The target is a 4Fe-4S Wbl-type domain-containing protein from Rhodococcus, and the sequence used may cover only one domain of it. The binding site lay across a set of helices and their adjoining loops, where hydrophobic side chains sat among charged ones. The binder was a nanobody.

Target sequence: MNTRPWCYDNIEDYDLDRSTLPKVLVARNACLNCPRLIQCRLDAAALRDKGTPPQSQVLGAVAYGHDGKPRDGAALVNYFNSRKPEKSAPPYVSKIC

Starting nanobody: EVQLLESGGGEVQPGGSLRLSCAASGFTFSKANMSWYRQAPGKQREWVSTILYFGYTDYAESVKGRFTISRDNAKNTLYLQMSSLRAEDTAVYYCATVDYSDLFAVLNIKEYWGQGTLVTVKP

The two are predicted to dock like this:
Amino acid sequence: MNTRPWCYDNIEDYDLDRSTLPKVLVARNACLNCPRLIQCRLDAAALRDKGTPPQSQVLGAVAYGHDGKPRDGAALVNYFNSRKPEKSAPPYVSKIC
Amino acid sequence: EVQLLESGGGEVQPGGSLRLSCAASGFTFSKANMSWYRQAPGKQREWVSTILYFGYTDYAESVKGRFTISRDNAKNTLYLQMSSLRAEDTAVYYCATVDYSDLFAVLNIKEYWGQGTLVTVKP
């Protein structure tokens, strides 16, 4: 019955400032199987085009650091190993539902 | 090379029905999640419906109960059955997919779009 994207009930896992690497990887995988993936990727692209890229969050199956730069693989691991505690805006969630 | 080709658009009266098709090639269709989007004149492209490779379907609230997404893996074809059409459904309809060929390199994931097919609902 609940057709919400995973992030609606698990938004904390999408936050690179508060979550752990294993939870961020689960969240990213949830995006890969989400019916709304393409919309979230379009939303992320629009944010980048405005000069305000996603920050400290998973959006559209991409993990963005606090600097708005996408990270994957070793770069993502290194990001978590070297990050400083810092609050950021809540992760973006697409409003297409 | 991924190719998506929509067909089935046309003019229809309010309350009428149309069936859109999207012929797919260049990828393993049966393992792909497929979506319909639409774009009305002067508006942003909007999500309509998605069918996942294992059959799960989801719909925008504005089309629930009126539109049905389906797929035929033997024909590599995605469908959208539209019923109870309204003027607000007038748009170019696009099918879309995401290439999952390299899951270890998620930064290389790419969206593919068809050329679109025009649906006009006339008074």

All structures and effects described here were computed, not measured, and rest on how a predictive model rated each interface.

In the starting design, CDR2 residues T50, Y56 and D58 gathered around target P35, and D58 formed a salt bridge with target R36. Framework residues Y37 and W113 and CDR3 residue V98 surrounded target I38. CDR3 also reached target R28, L32 and D72, and its E111 paired with target R41. This design was the first lead.

## Trial 1: S35L and T50I

With S35L in CDR1 and T50I in CDR2, predicted affinity was far lower. Binder S35 had only grazed target P35 and I38, whereas T50 had rested against P35 and hydrogen-bonded to its backbone. The variant could not be placed reliably. Isoleucine lacks the hydroxyl for that bond, a plausible cost, although neither change was tested alone.

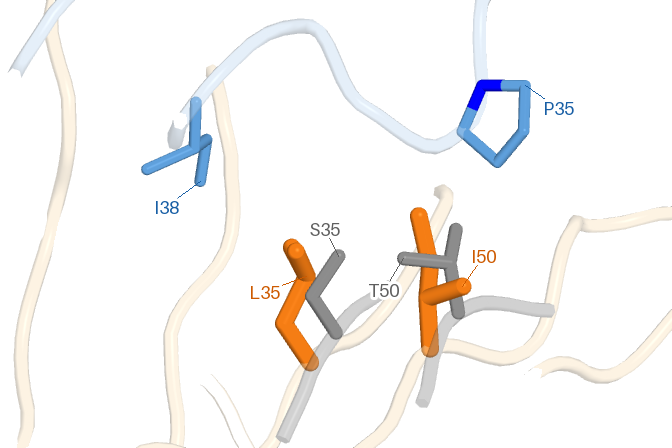
S35L and T50I are shown near target P35 and I38, with old side chains in gray, new ones in orange and target residues in blue. Dashes in these pictures mark polar contacts in a single prediction; the description keeps to bonds found in a majority of the models.

## Trial 2: A105T and V106S

The CDR3 changes A105T and V106S made computed binding go up. Binder A105 had scarcely reached target D72, but T105 nestled against target L25, G73 and V77, with its backbone hydrogen-bonded to R28 and G73. S106 gave up valine's contact with target R28 and its backbone bond to D72.

Nearby, binder L107 moved onto target R28 and L32, and binder D102 bonded to target N29, while binder Y100 lost some of its hold. The loop seems to have found a better seat overall. Both changes entered the current lead.

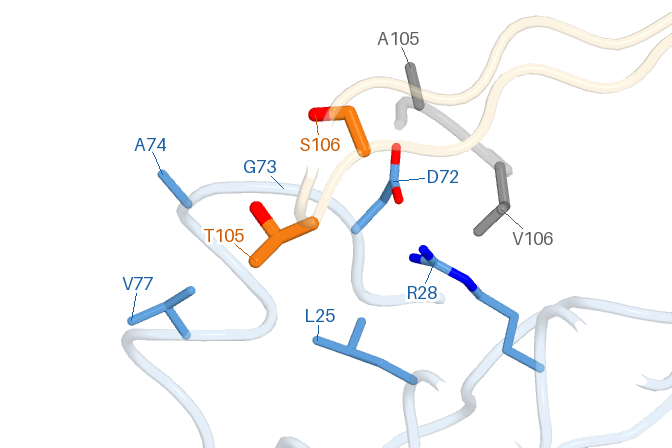
A105T and V106S are shown with target L25, R28, D72, G73 and V77, with the old binder overlaid on the new pose.

## Trial 3: D102Y and S106V

Combining D102Y with the reversal S106V, both in CDR3, was expected to hurt. Y102 exchanged a hydrogen bond to target N29 for contact with target L32. V106 regained its hold on target R28 and D72, but binder T105 lost its contact with target L25 and its backbone bonds to R28 and G73. This suggested that valine at 106 favored a competing loop arrangement.

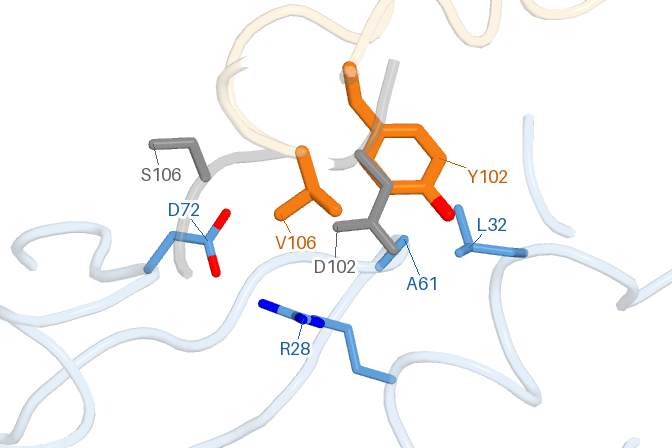
D102Y and S106V appear beside target R28, L32, A61 and D72, with the old binder overlaid on the new pose.

## Trial 4: L107N and I109L

After L107N and I109L in CDR3, computed binding went down sharply. N107 hydrogen-bonded to target D72 but no longer covered R28 and L32 as leucine had. L109 still lay against target L32 and R41, and added a backbone bond to R41. The new polar contacts apparently could not repay the lost hydrophobic packing, and binder T105 also slipped from target L25 and R28.

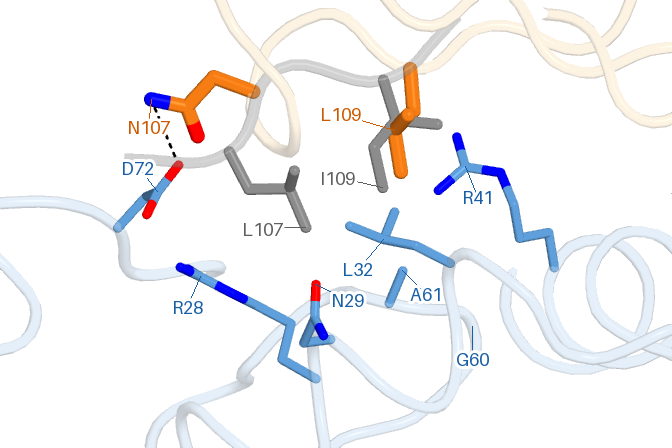
L107N and I109L are drawn among target R28, L32, R41, A61 and D72.

## Trial 5: L107I and E111N

Predicted affinity was lower with the CDR3 pair L107I and E111N. I107 kept leucine's partners on the target. N111 still touched target R41, but a neutral hydrogen bond replaced the salt bridge, making the lost charge a likely contributor. Binder L52 also left target N33, and binder D102 lost its bond to target N29.

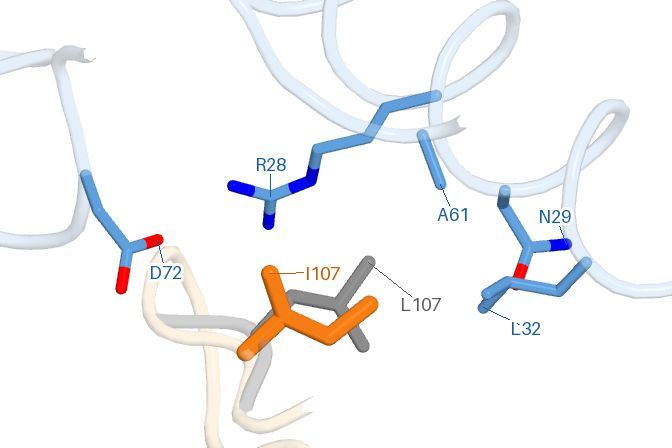
L107I is shown with target R28, N29, L32, A61 and D72.

## Trial 6: T105L and S106V

T105L with S106V in CDR3 was expected to hurt greatly. L105 only brushed target D72, abandoning threonine's place against L25, G73 and V77. V106 returned to target R28, and binder L107 swung back to target V62 and P70. The loop thus resembled its starting arrangement, and a larger hydrophobic side chain at 105 brought no extra packing.

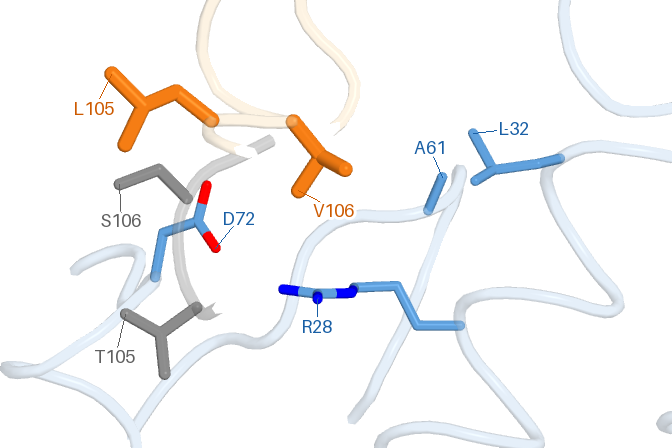
T105L and S106V appear near target R28, L32, A61 and D72, with the old binder overlaid on the new pose.

## Trial 7: N33Y and Y100W

N33Y in CDR1 and Y100W in CDR3 gave much lower predicted affinity. Binder N33 had hydrogen-bonded to the backbone of target L32 and to the target's own N33, while binder Y100 had leaned on L32. No dependable pose emerged. Enlarging both side chains may have crowded this spot as well as removing the asparagine's bonds.

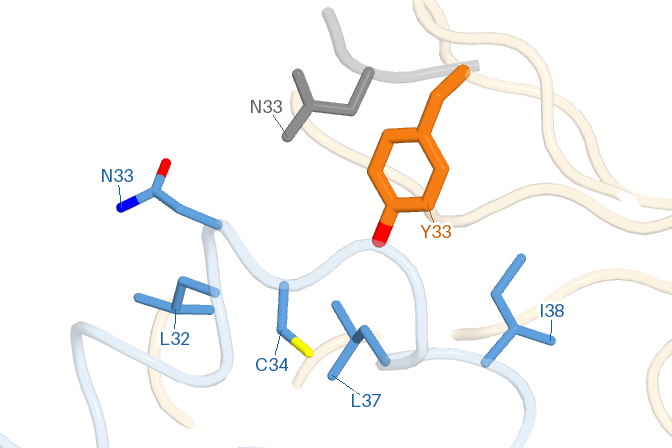
The binder change N33Y is drawn beside target L32, N33, C34, L37 and I38.

## Trial 8: D58A and A96G

Computed binding fell steeply with D58A in CDR2 and A96G in CDR3. The nanobody docked differently, with A58 against target V26, whereas D58 had engaged P35 and R36. G96 lost alanine's faint contact with target I38. Removing the salt bridge, making the base of CDR3 more flexible, or both could have caused the shift.

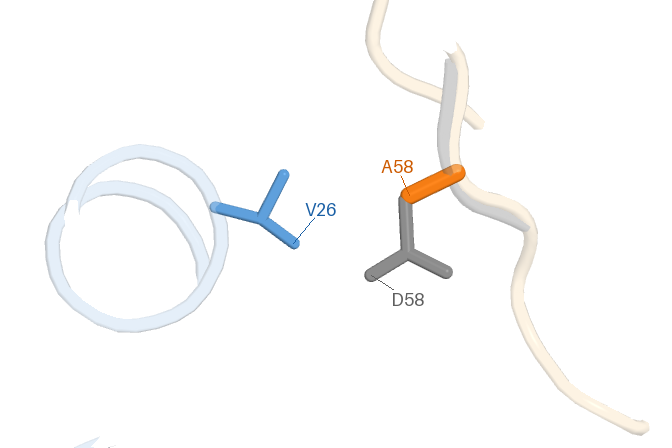
D58A is shown with target V26, with the old binder overlaid on the new pose.

## Trial 9: T97I and F104Q

The CDR3 changes T97I and F104Q left predicted affinity far lower. Binder T97 had only skimmed target I38, as F104 had target R28, yet the variant's placement became uncertain. Such light contacts do not explain the loss, though an effect on loop shape is possible.

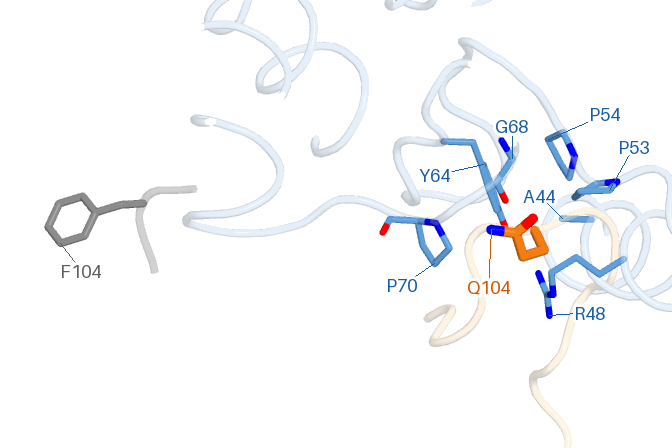
F104Q is overlaid on the earlier pose near target A44, R48, P53, Y64 and P70.

## Trial 10: Y100V and I109Y

Together, Y100V and I109Y in CDR3 were expected to hurt badly. Both original residues had touched target L32, and I109 had also met target R41 and A61. The model found no convincing arrangement for the variant. Valine may have been too short at 100, or tyrosine too bulky at 109.

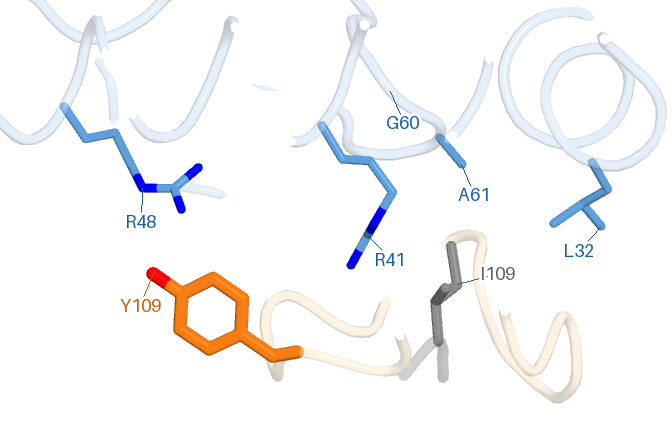
I109Y is overlaid on the earlier pose among target L32, R41, R48, G60 and A61.

## Trial 11: T105N and L107I

When CDR3 received T105N and L107I, computed binding dropped a long way. N105 made no lasting contact, and I107 lay against target D72 instead of R28 and L32. Isoleucine had preserved those contacts in trial 5, so suspicion falls more on asparagine, which lacks threonine's methyl group and branching next to the backbone.

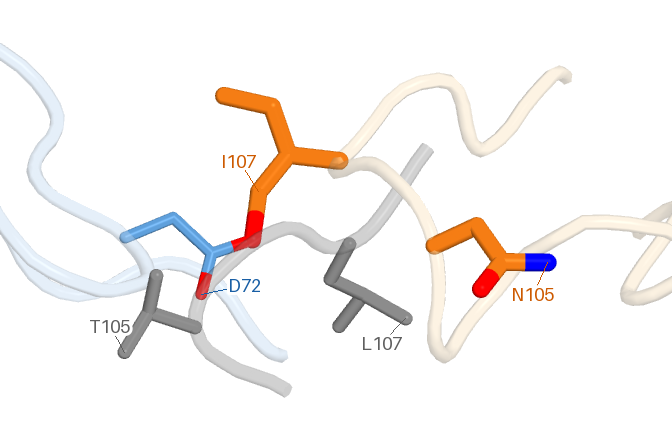
T105N and L107I appear with target D72, with the old binder overlaid on the new pose.

## Trial 12: L103F and E111D

Predicted affinity was higher with L103F and E111D in CDR3. Neither residue at 103 held a stable target contact, and D111 retained the salt bridge to target R41 on a shorter side chain. Binder T105 gained a hydrogen bond to the backbone of target G73, while binder D102 left target N29 and binder I109 left target L32. These contacts do not reveal which change mattered. Both were carried into the current lead.

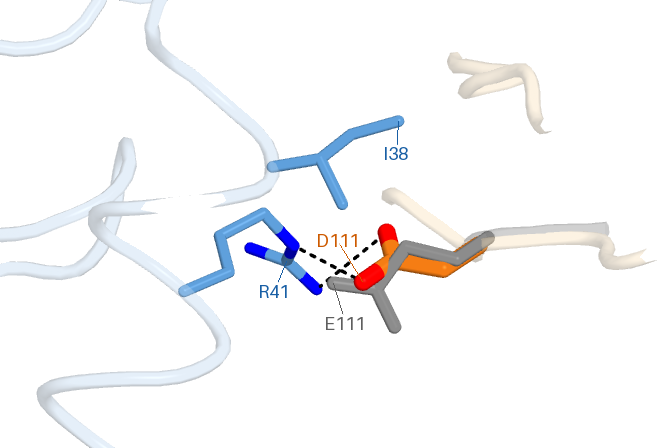
E111D is drawn beside target I38 and R41.

## Trial 13: S106L

On its own, S106L in CDR3 sent computed binding far down. Leucine made closer contact than serine, lying against target R28 and L32 with a backbone bond to D72. However, binder T105 lost target L25 and R28, and binder Y37 lost target L42. As with valine, a hydrophobic residue at 106 appeared to gain its contacts at its neighbor's expense.

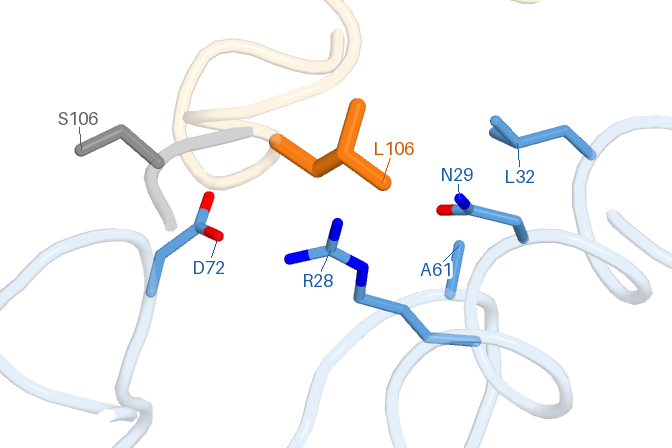
S106L is shown among target R28, N29, L32, A61 and D72, with the old binder overlaid on the new pose.

## Trial 14: F54Y

F54Y in CDR2 left predicted affinity essentially unchanged. Neither ring touched the target consistently, so the added hydroxyl presumably had little to act on. The current lead kept F54.

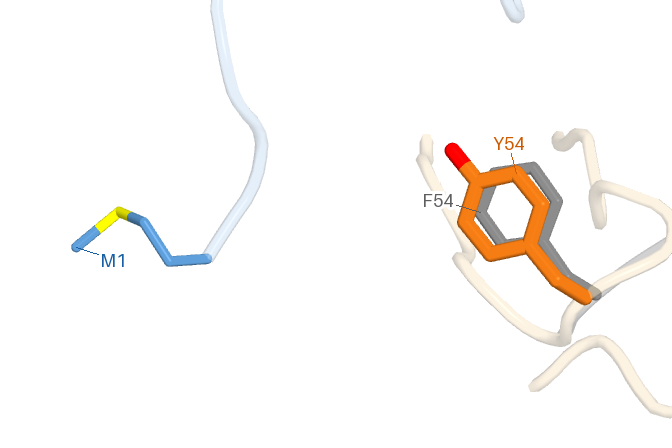
F54Y is drawn with target M1.

## Trial 15: V98N

The single CDR3 change V98N was expected to hurt. Valine had fitted against target L37 and I38, which asparagine hardly reached. A polar amide is probably a poor partner for these aliphatic side chains, which cannot replace its hydrogen bonds to water.

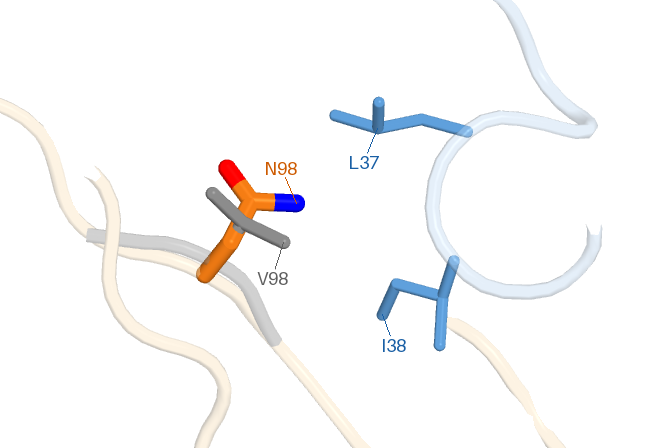
V98N appears next to target L37 and I38.

## Trial 16: I109Y and D111E

With I109Y and the reversal D111E in CDR3, predicted affinity was much lower. Both positions had engaged target R41, and the variant had no trustworthy pose. Glutamate at 111 had been compatible with earlier leads, whereas both variants carrying Y109 lacked a clear placement. That points toward the tyrosine, without isolating it.

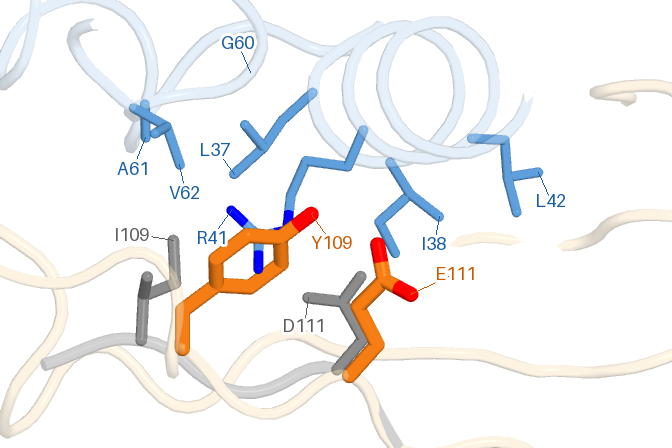
I109Y and D111E are overlaid on the earlier pose near target L37, I38, R41, L42 and A61.

## Trial 17: N33I and S106K

Computed binding went down with N33I in CDR1 and S106K in CDR3. Binder I33 touched target L37 but gave up the hydrogen bonds to target L32 and N33. K106 formed a salt bridge with target D72, and binder D58 drew away from target P35. The new charge pair may have been worth less than the bonds lost at 33.

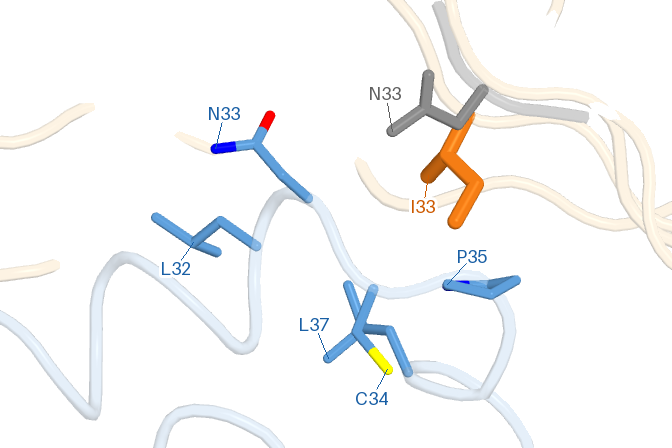
The binder change N33I is shown with target L32, N33, C34, P35 and L37.

## Trial 18: F54S and D58N

The CDR2 pair F54S and D58N was expected to hurt severely. Binder F54 had lacked a consistent partner, but D58 had touched target P35 and paired with R36. The variant's position was unresolved. As in trial 8, the loss coincided with removing the charge at 58, though the second change may have contributed.

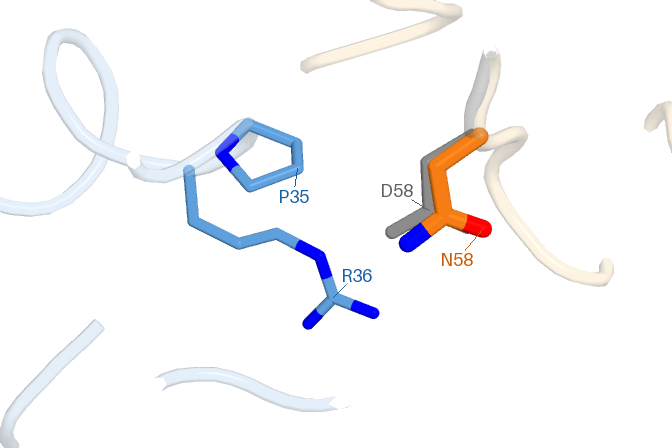
D58N is overlaid on the earlier pose beside target P35 and R36.

## Trial 19: S35W

S35W in CDR1 raised predicted affinity. Where serine had made only glancing contact, tryptophan lay against target L37 and I38 and hydrogen-bonded to the backbone of P35. Binder Y37 gained a hydrogen bond to target Q39, while binder D58 lost its packing against P35. The indole probably filled spare room, offering both a hydrophobic face and a hydrogen-bond donor. Size at 35 alone therefore seems an unlikely explanation for trial 1. The change was kept.

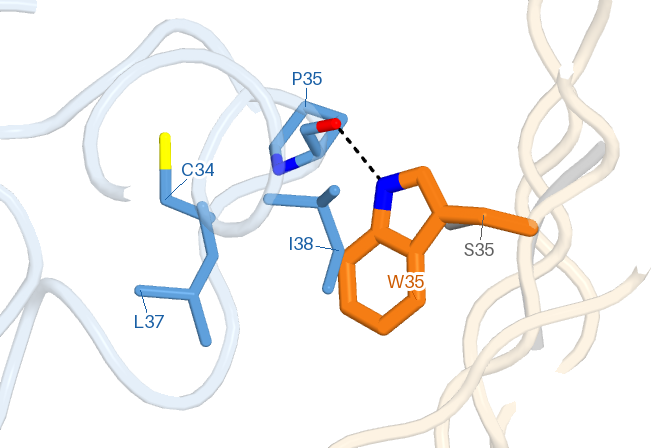
S35W is drawn among target C34, P35, L37 and I38.

## The resulting design

The best design carried S35W, L103F, A105T, V106S and E111D. Its predicted affinity was far higher than that of the starting nanobody, and its interface was modelled with confidence.

Final nanobody: EVQLLESGGGEVQPGGSLRLSCAASGFTFSKANMWWYRQAPGKQREWVSTILYFGYTDYAESVKGRFTISRDNAKNTLYLQMSSLRAEDTAVYYCATVDYSDFFTSLNIKDYWGQGTLVTVKP

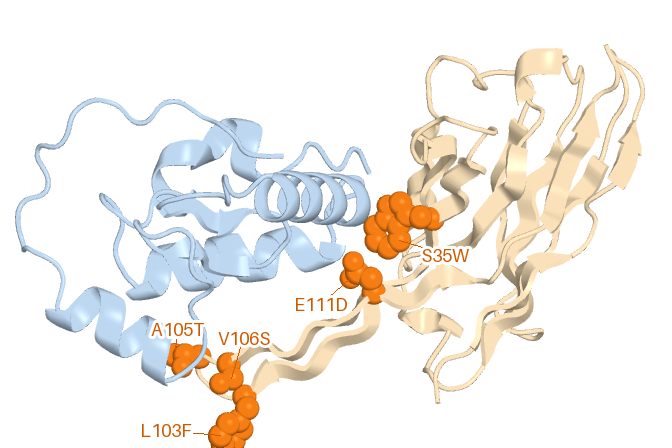
The whole final complex is shown with the target in pale blue, the binder in pale orange and the side chains that differ from the start as orange spheres.

## What the target wants

The predictions favor hydrophobic cover over target L37, I38 and L42, supplied by binder W35, Y37, V98 and W113. Single changes supported tryptophan over serine at 35 and valine over asparagine at 98. Beside this patch, the favored designs kept small polar side chains, binder N33 and T50, bonded to the target backbone at L32 and P35. Target R41 was best met by an acidic residue at binder 111, with isoleucine at 109.

Within CDR3, the predictions favor threonine at 105 against target L25, G73 and V77, a small polar serine at 106, and leucine at 107 across target R28 and L32, with binder Y100 also covering L32.

They argue against hydrophobic residues at binder 106, whose added contacts came with a looser hold by T105. On the weaker evidence of paired changes, they also discourage tyrosine at 109, neutralizing 58 or 111, and replacing binder N33, T50, T105 or L107.